Tuning a minibinder against a DUF2116 family Zn-ribbon protein

The target was a DUF2116 family Zn-ribbon domain-containing protein from a Saprospiraceae bacterium, possibly one domain of a longer chain. Its site combined a short helix, strands and loops, with both basic and acidic patches. The binder had 64 residues and faced the site with two helices.

Target sequence: METDKRNCKVCDETIHGRRDKQFCSDHCRATYYNNLNSDITTFMRRINYTIRKNRSILCRLNPNGKARVHRMRLVDSGLNFDYYTNVYKTRNGKTYYFCYDQGYLELEDDFFALVVKENYVG

Starting binder: MRKLLARLKRIFWFLDRRLTRLIAYYAKRGDYKRADRVQNTYESQMRIVYRMMKAVEKEIAAEQ

Structure prediction before any mutation:
Amino acid sequence: METDKRNCKVCDETIHGRRDKQFCSDHCRATYYNNLNSDITTFMRRINYTIRKNRSILCRLNPNGKARVHRMRLVDSGLNFDYYTNVYKTRNGKTYYFCYDQGYLELEDDFFALVVKENYVG
Amino acid sequence: MRKLLARLKRIFWFLDRRLTRLIAYYAKRGDYKRADRVQNTYESQMRIVYRMMKAVEKEIAAEQ
């Protein structure tokens, strides 16, 4: 009978025992799932950091709550247009993007209206 | 053409800084009529300079 050689996913040592065993020990199994969970948590933190950075940029550029600025000012400030918390579409077809309580609306000719959501939590 | 583009970029950011500061100045003092007039100037001037920058960038790309 040819014995299937199986290696632990964590330490790469030969696994002995049941065929469904994927780790050589409870330690290696715990290590594997702890690393996987840590990677997911790190990814989620990076996304949230990006959205918080976006909020900070918008807030700085909009001290009076109704600024209108050229797209290049947002780009130069480092705004990441791919990340936001909310999208709000009006009946007139306007699309507002929000990073928490700070948002923007694209206008004609590459200008943006910067807006503040009054009831941010609700 | 690249020297012209660099000059247009300097003009663009000069206008952006000066006009947005002036808008904020009038808005902070409650002079919304002047703030609105400067806002209109800002949008008009930035549109013109940006279009010029894009035209020059297009000419540079066509030379390659």

All structures and binding outcomes here came from prediction, and none was measured. Each mutant was made from the best design so far, the incumbent, and compared with it. Changes always refer to binder residues.

The first mutant was Q39N+Y42L+R47P, all in helix 2. Q39 had rested on target R68, Y42 on V69 and F111 with a hydrogen bond to the H70 backbone, and R47 had formed a salt bridge with D109. The substitutions reduced predicted affinity, and no reliable pose emerged. Proline inside a helix is a natural suspect, though any of the three could have contributed.

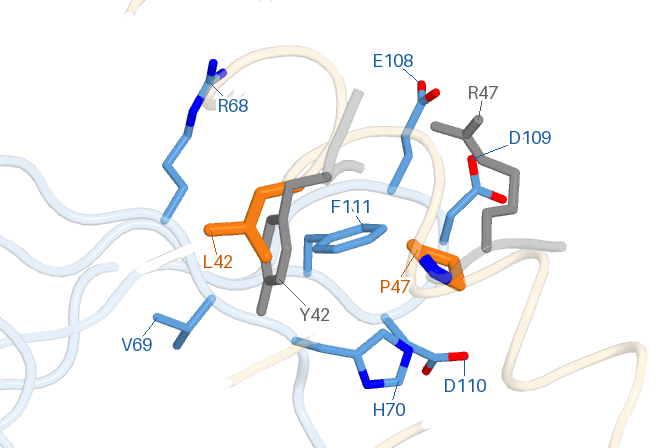
Y42L and R47P overlaid on the earlier pose near target V69, H70, D109 and F111, with old side chains gray, new ones orange and target residues blue. Here and below, any dashes link polar atoms that lie close in one sampled model; the discussion ignores those that don't recur across predictions.

D16N, in helix 1, altered an aspartate that formed a salt bridge with target R73. The complex was predicted to bind less tightly than the incumbent, and its arrangement was uncertain. Asparagine keeps the size of aspartate without the charge, which suggested that the charge mattered.

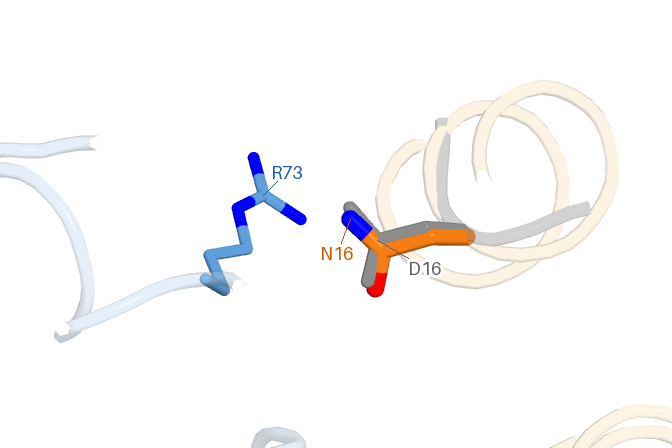
D16N overlaid on the earlier pose beside target R73.

R47N replaced the arginine that lay against target D109 and paired with its charge. This variant was predicted to associate about as readily as the incumbent, which stayed in place. N47 still touched D109 without the salt bridge, so that charge pair appeared dispensable in this design.

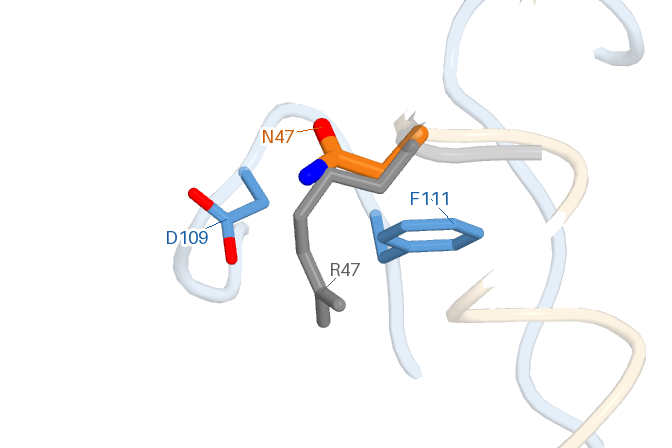
R47N with target D109 and F111.

Q39H+E43M+Y50W changed three contacts on helix 2. Q39 had touched target R68, E43 had bridged to R68 and leaned on F111, and Y50 had covered H70 and M72. The combination lowered predicted affinity and left no dependable pose. Losing the acid or crowding the surface with tryptophan could each explain it.

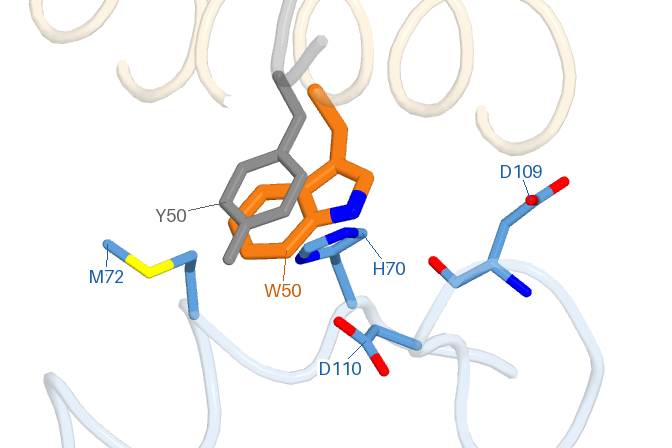
Y50W with target H70, M72, D109 and D110.

In Q39A+Q45M+K58R, only Q39 had a steady target partner, R68. Modelled binding was weaker than the incumbent's, and the binder could not be placed with confidence. Alanine may have been too short to reach R68, although the other two changes could not be excluded.

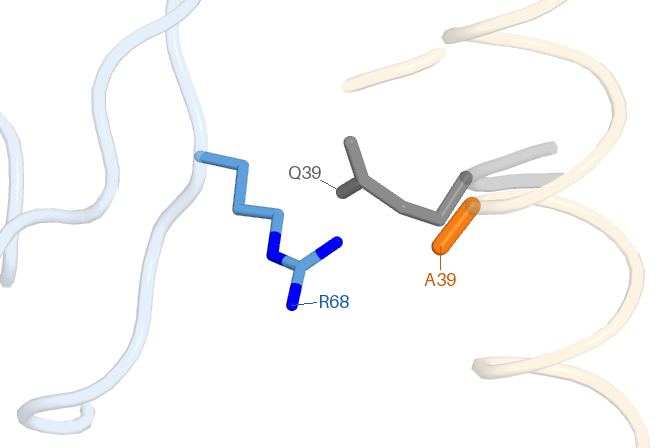
Q39A beside target R68.

Y42E+E43Q altered the tyrosine on target V69, H70 and F111 and the glutamate paired with R68. The variant was predicted to associate less readily, with no settled pose. It put a charge against a greasy patch and removed one beside an arginine, both plausible costs.

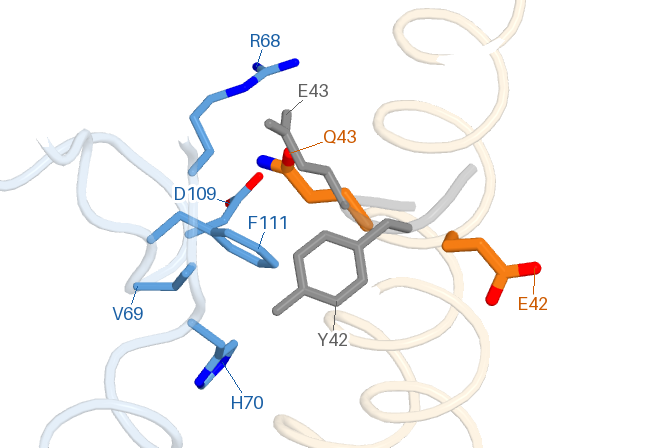
Y42E and E43Q with target R68, V69, H70 and F111.

L19H+T20Q lay in helix 1, where L19 had no steady target contact and T20 touched and hydrogen-bonded to target R73. The pair greatly enhanced predicted affinity and became the incumbent. Q20 stayed against R73 and hydrogen-bonded to the R68 backbone, while binder M46 gained contact with H70. H19 made no lasting contact, so the longer reach of glutamine was the likelier cause, though neither change was tested alone.

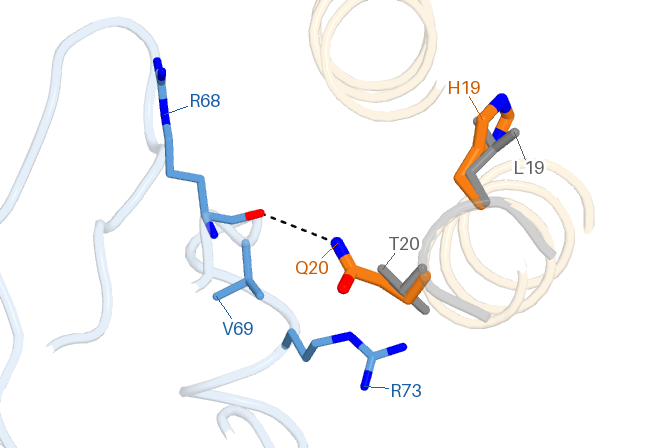
L19H and T20Q with target R68, V69 and R73.

D16E lengthened the acid that now both packed and paired with target R73. The complex was predicted to bind far less tightly than the incumbent. E16 kept the salt bridge but not the packing, and other contacts disappeared: Q20 with R73, Q39 with the R68 backbone, and M46 with H70. One extra methylene apparently shifted the binder. Together with D16N, this suggested that both charge and length counted here.

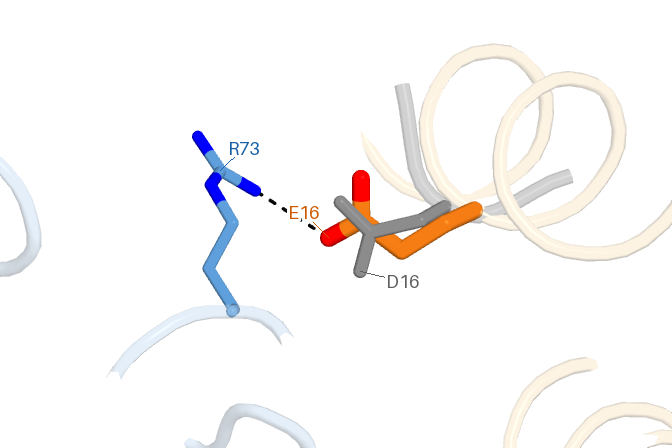
D16E beside target R73.

D16E+R17Q+E43D changed the acids paired with target R73 and R68, along with R17, which only grazed R73. The variant was expected to associate far less readily, and no trustworthy pose was found. D16E had been very costly alone and may have accounted for much of the loss.

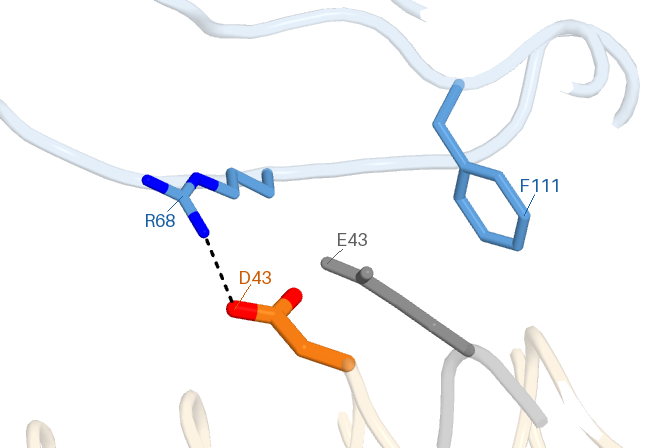
E43D with target R68 and F111.

F12H+Q20L+R51H touched three parts of the interface. F12 had lain on target H70 and M72, Q20 had contacted R73 and the R68 backbone, and R51 had bridged to D109. Predicted affinity fell sharply and the pose became uncertain. Leucine cannot make the side-chain hydrogen bond of glutamine, and histidine is more polar than phenylalanine and usually uncharged, so no single culprit stood out.

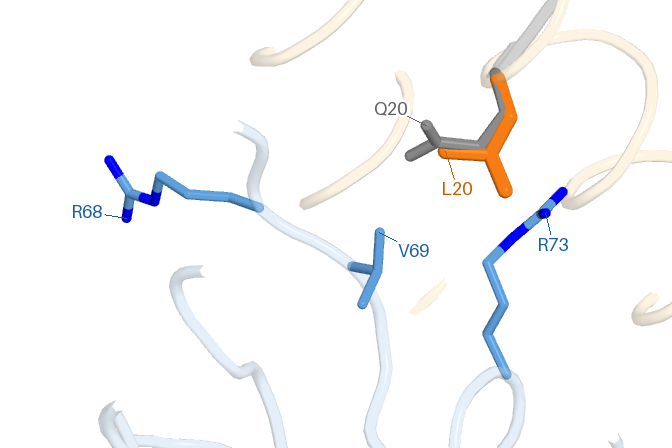
Q20L overlaid on the earlier pose near target R68, V69 and R73.

E43T+M46W replaced the glutamate on target R68 and F111 and the methionine on H70 and F111. The complex was predicted to bind far less tightly, without a clear pose. Threonine cannot form the salt bridge, and a rigid indole may not have fitted where flexible methionine had.

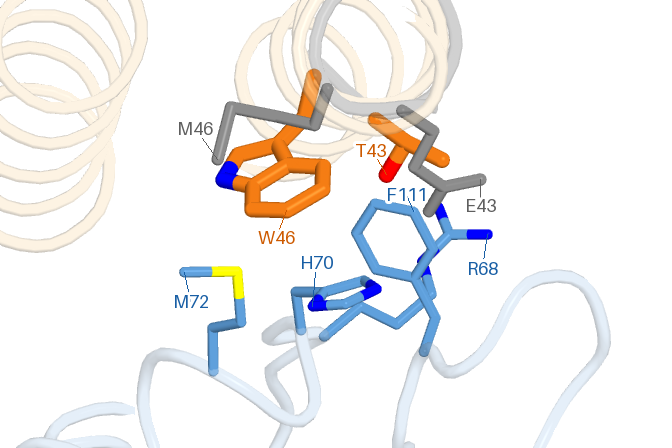
E43T and M46W with target R68, H70, M72 and F111.

W13V+D16Y altered the tryptophan spanning target M72, R73 and D76 and the aspartate paired with R73. Association was predicted to be much poorer than for the incumbent, and no convincing placement resulted. A broad contact surface and a charge pair were removed together, and both probably mattered.

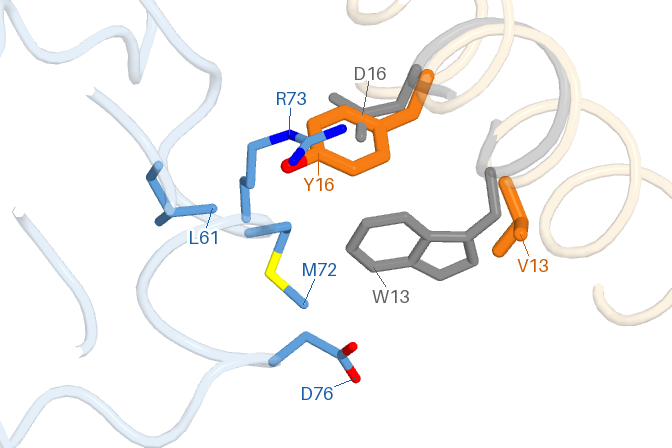
W13V and D16Y overlaid on the earlier pose near target L61, M72, R73 and D76.

Y42I+R47Y+Y50M changed Y42 on target V69, H70 and F111, R47 on D109, and Y50 on H70, M72 and D110. The substitutions strongly reduced predicted affinity and left the pose unresolved. Since position 47 had tolerated asparagine, the two lost rings were plausible causes, although a bulky tyrosine at 47 might also have interfered.

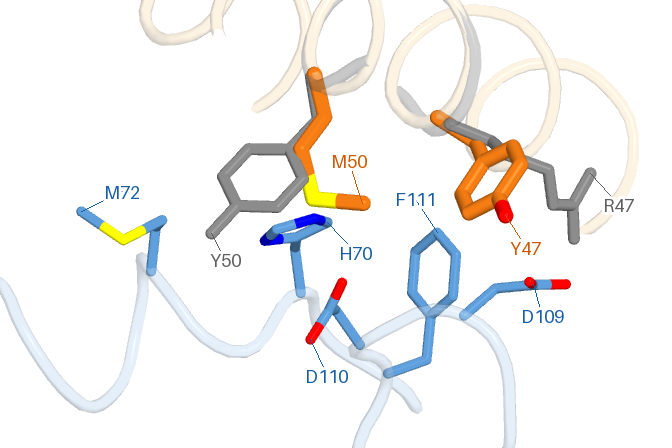
R47Y and Y50M overlaid on the earlier pose near target H70, M72, D109, D110 and F111.

W13D changed only the tryptophan lying across target M72, R73 and D76. Modelled binding was far weaker than the incumbent's, with no reliable pose. Aspartate offers little surface for M72 and might be repelled by D76. As with the mutant carrying valine here, the result fitted a need for a large side chain.

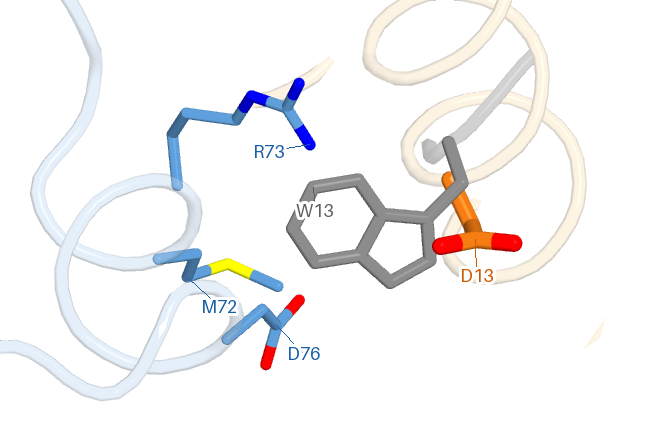
W13D with target M72, R73 and D76.

E43D shortened the acid that bridged to target R68 and rested on F111. The variant was predicted to associate less readily. D43 kept both contacts, but binder M46 lost its hold on H70. The shorter side chain may have drawn helix 2 into a poorer position, though the contacts explained this only in part.

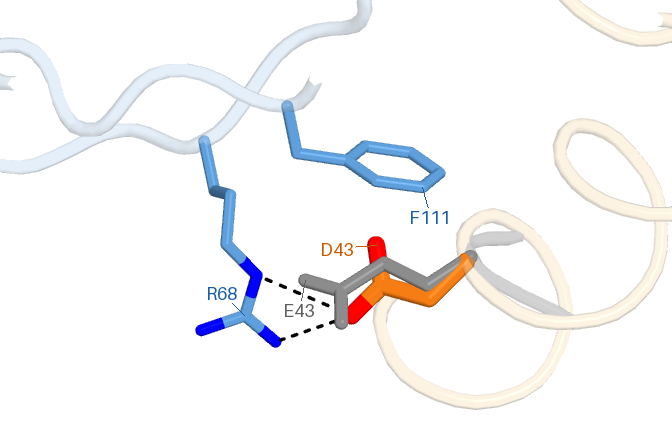
E43D with target R68 and F111.

A27R+Q39M altered an alanine in helix 1 that just brushed target N64 and the glutamine hydrogen-bonded to the R68 backbone. The pair reduced predicted affinity. R27 sat near the like charge of K66, and M39 touched R68 without the hydrogen bond. Binder M53 gained contact with M72, while Y42 lost its bond to the H70 backbone. Repulsion and lost hydrogen bonds probably outweighed the added packing.

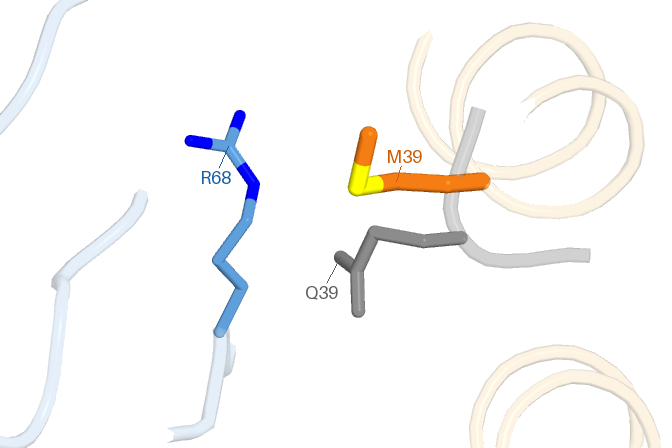
Q39M beside target R68.

A35M enlarged a helix 2 residue that had no steady target contact. The complex was predicted to bind more tightly, and this mutant became the incumbent. M35 lay against target P63 and N64, binder I23 and A27 settled onto P63, and Y32 met N64. Y42 gave up its hydrogen bond to H70, and M46 its contact there. Methionine apparently filled a gap beside the loop, and the wider interface seemed to outweigh those losses.

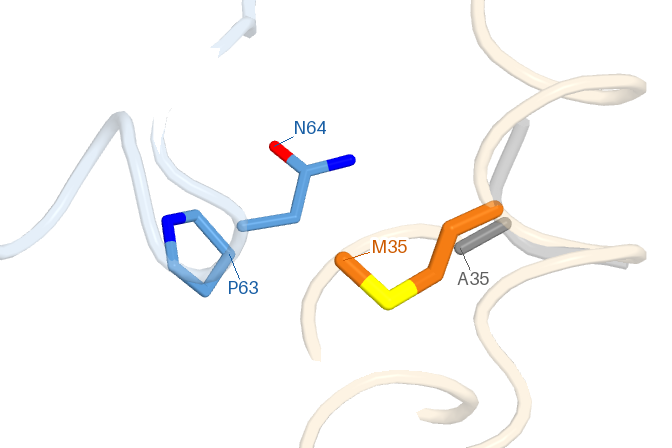
A35M with target P63 and N64, the old binder overlaid on the new pose.

In R18E+I23M+R34A, neither arginine had a steady target partner, while I23 lay on target P63. The variant was predicted to associate more readily and took over as the incumbent. E18 and A34 made no steady contacts, M23 only skimmed P63, N64 and A67, and binder Q39 gained contact with A67. These contacts did little to explain the gain. Less positive charge on the binder may have suited the basic part of the site, but no change was isolated.

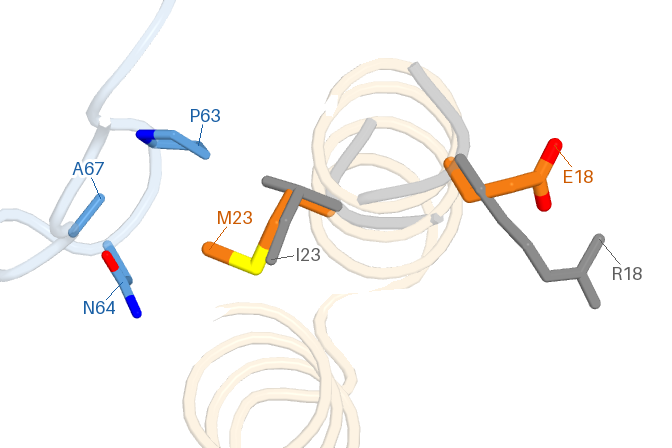
R18E and I23M with target P63, N64 and A67.

F12Y added a hydroxyl to the ring lying on target H70 and M72. The substitution greatly reduced predicted affinity, and no confident placement remained. The spot may have lacked room or a partner for a polar group, which would also fit the earlier mutant containing F12H.

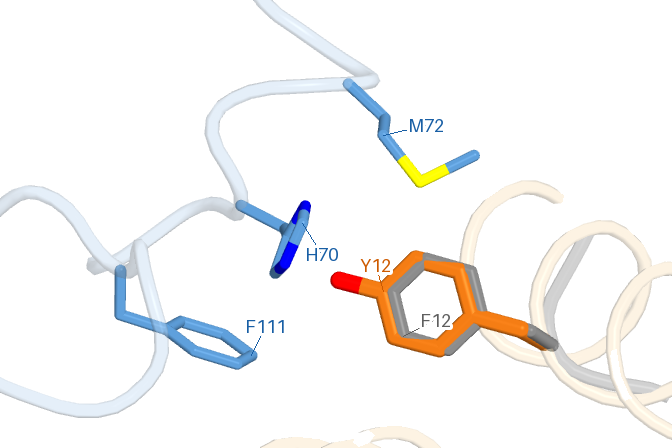
F12Y overlaid on the earlier pose near target H70, M72 and F111.

The best design was therefore R18E+L19H+T20Q+I23M+R34A+A35M. It was predicted to bind far better than the starting binder, with a confidently modelled interface.

Final binder: MRKLLARLKRIFWFLDREHQRLMAYYAKRGDYKAMDRVQNTYESQMRIVYRMMKAVEKEIAAEQ

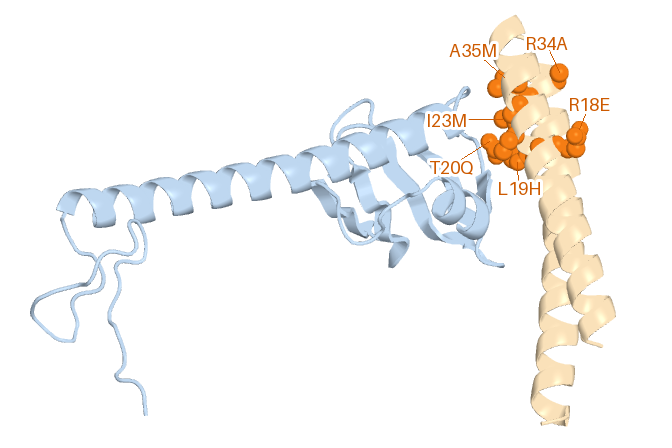
The final complex, with the target pale blue, the binder pale orange and side chains that differ from the start shown as orange spheres.

For this target, the predictions favored a helix 1 with phenylalanine at 12 against target H70 and M72, tryptophan at 13 across M72 and D76, and aspartate at 16 paired with R73. Glutamine at 20, also against R73, arrived with H19 in the largest step forward.

On helix 2, they favored methionine at 35 against the target's P63 and N64 loop, and glutamate at 43 against R68 and F111. Glutamine at 39 on the R68 backbone, methionine at 46 on F111 and tyrosine at 50 by H70 and D110 looked worth keeping, though they were changed only in combinations. The same held for Y42, although it had no steady contact in the final complex. Binder R47 and R51 paired with target D109, and the R47 salt bridge appeared optional in the starting design.

The predictions argued against a polar ring at 12, a small residue at 13, a neutral or longer side chain at 16 and a shorter acid at 43. Less certainly, they disfavored proline within helix 2 and positive charge near target K66. Even conservative swaps at established contacts were often costly, while the predicted gains came from longer side chains reaching nearby target surface, and perhaps from shedding spare positive charge.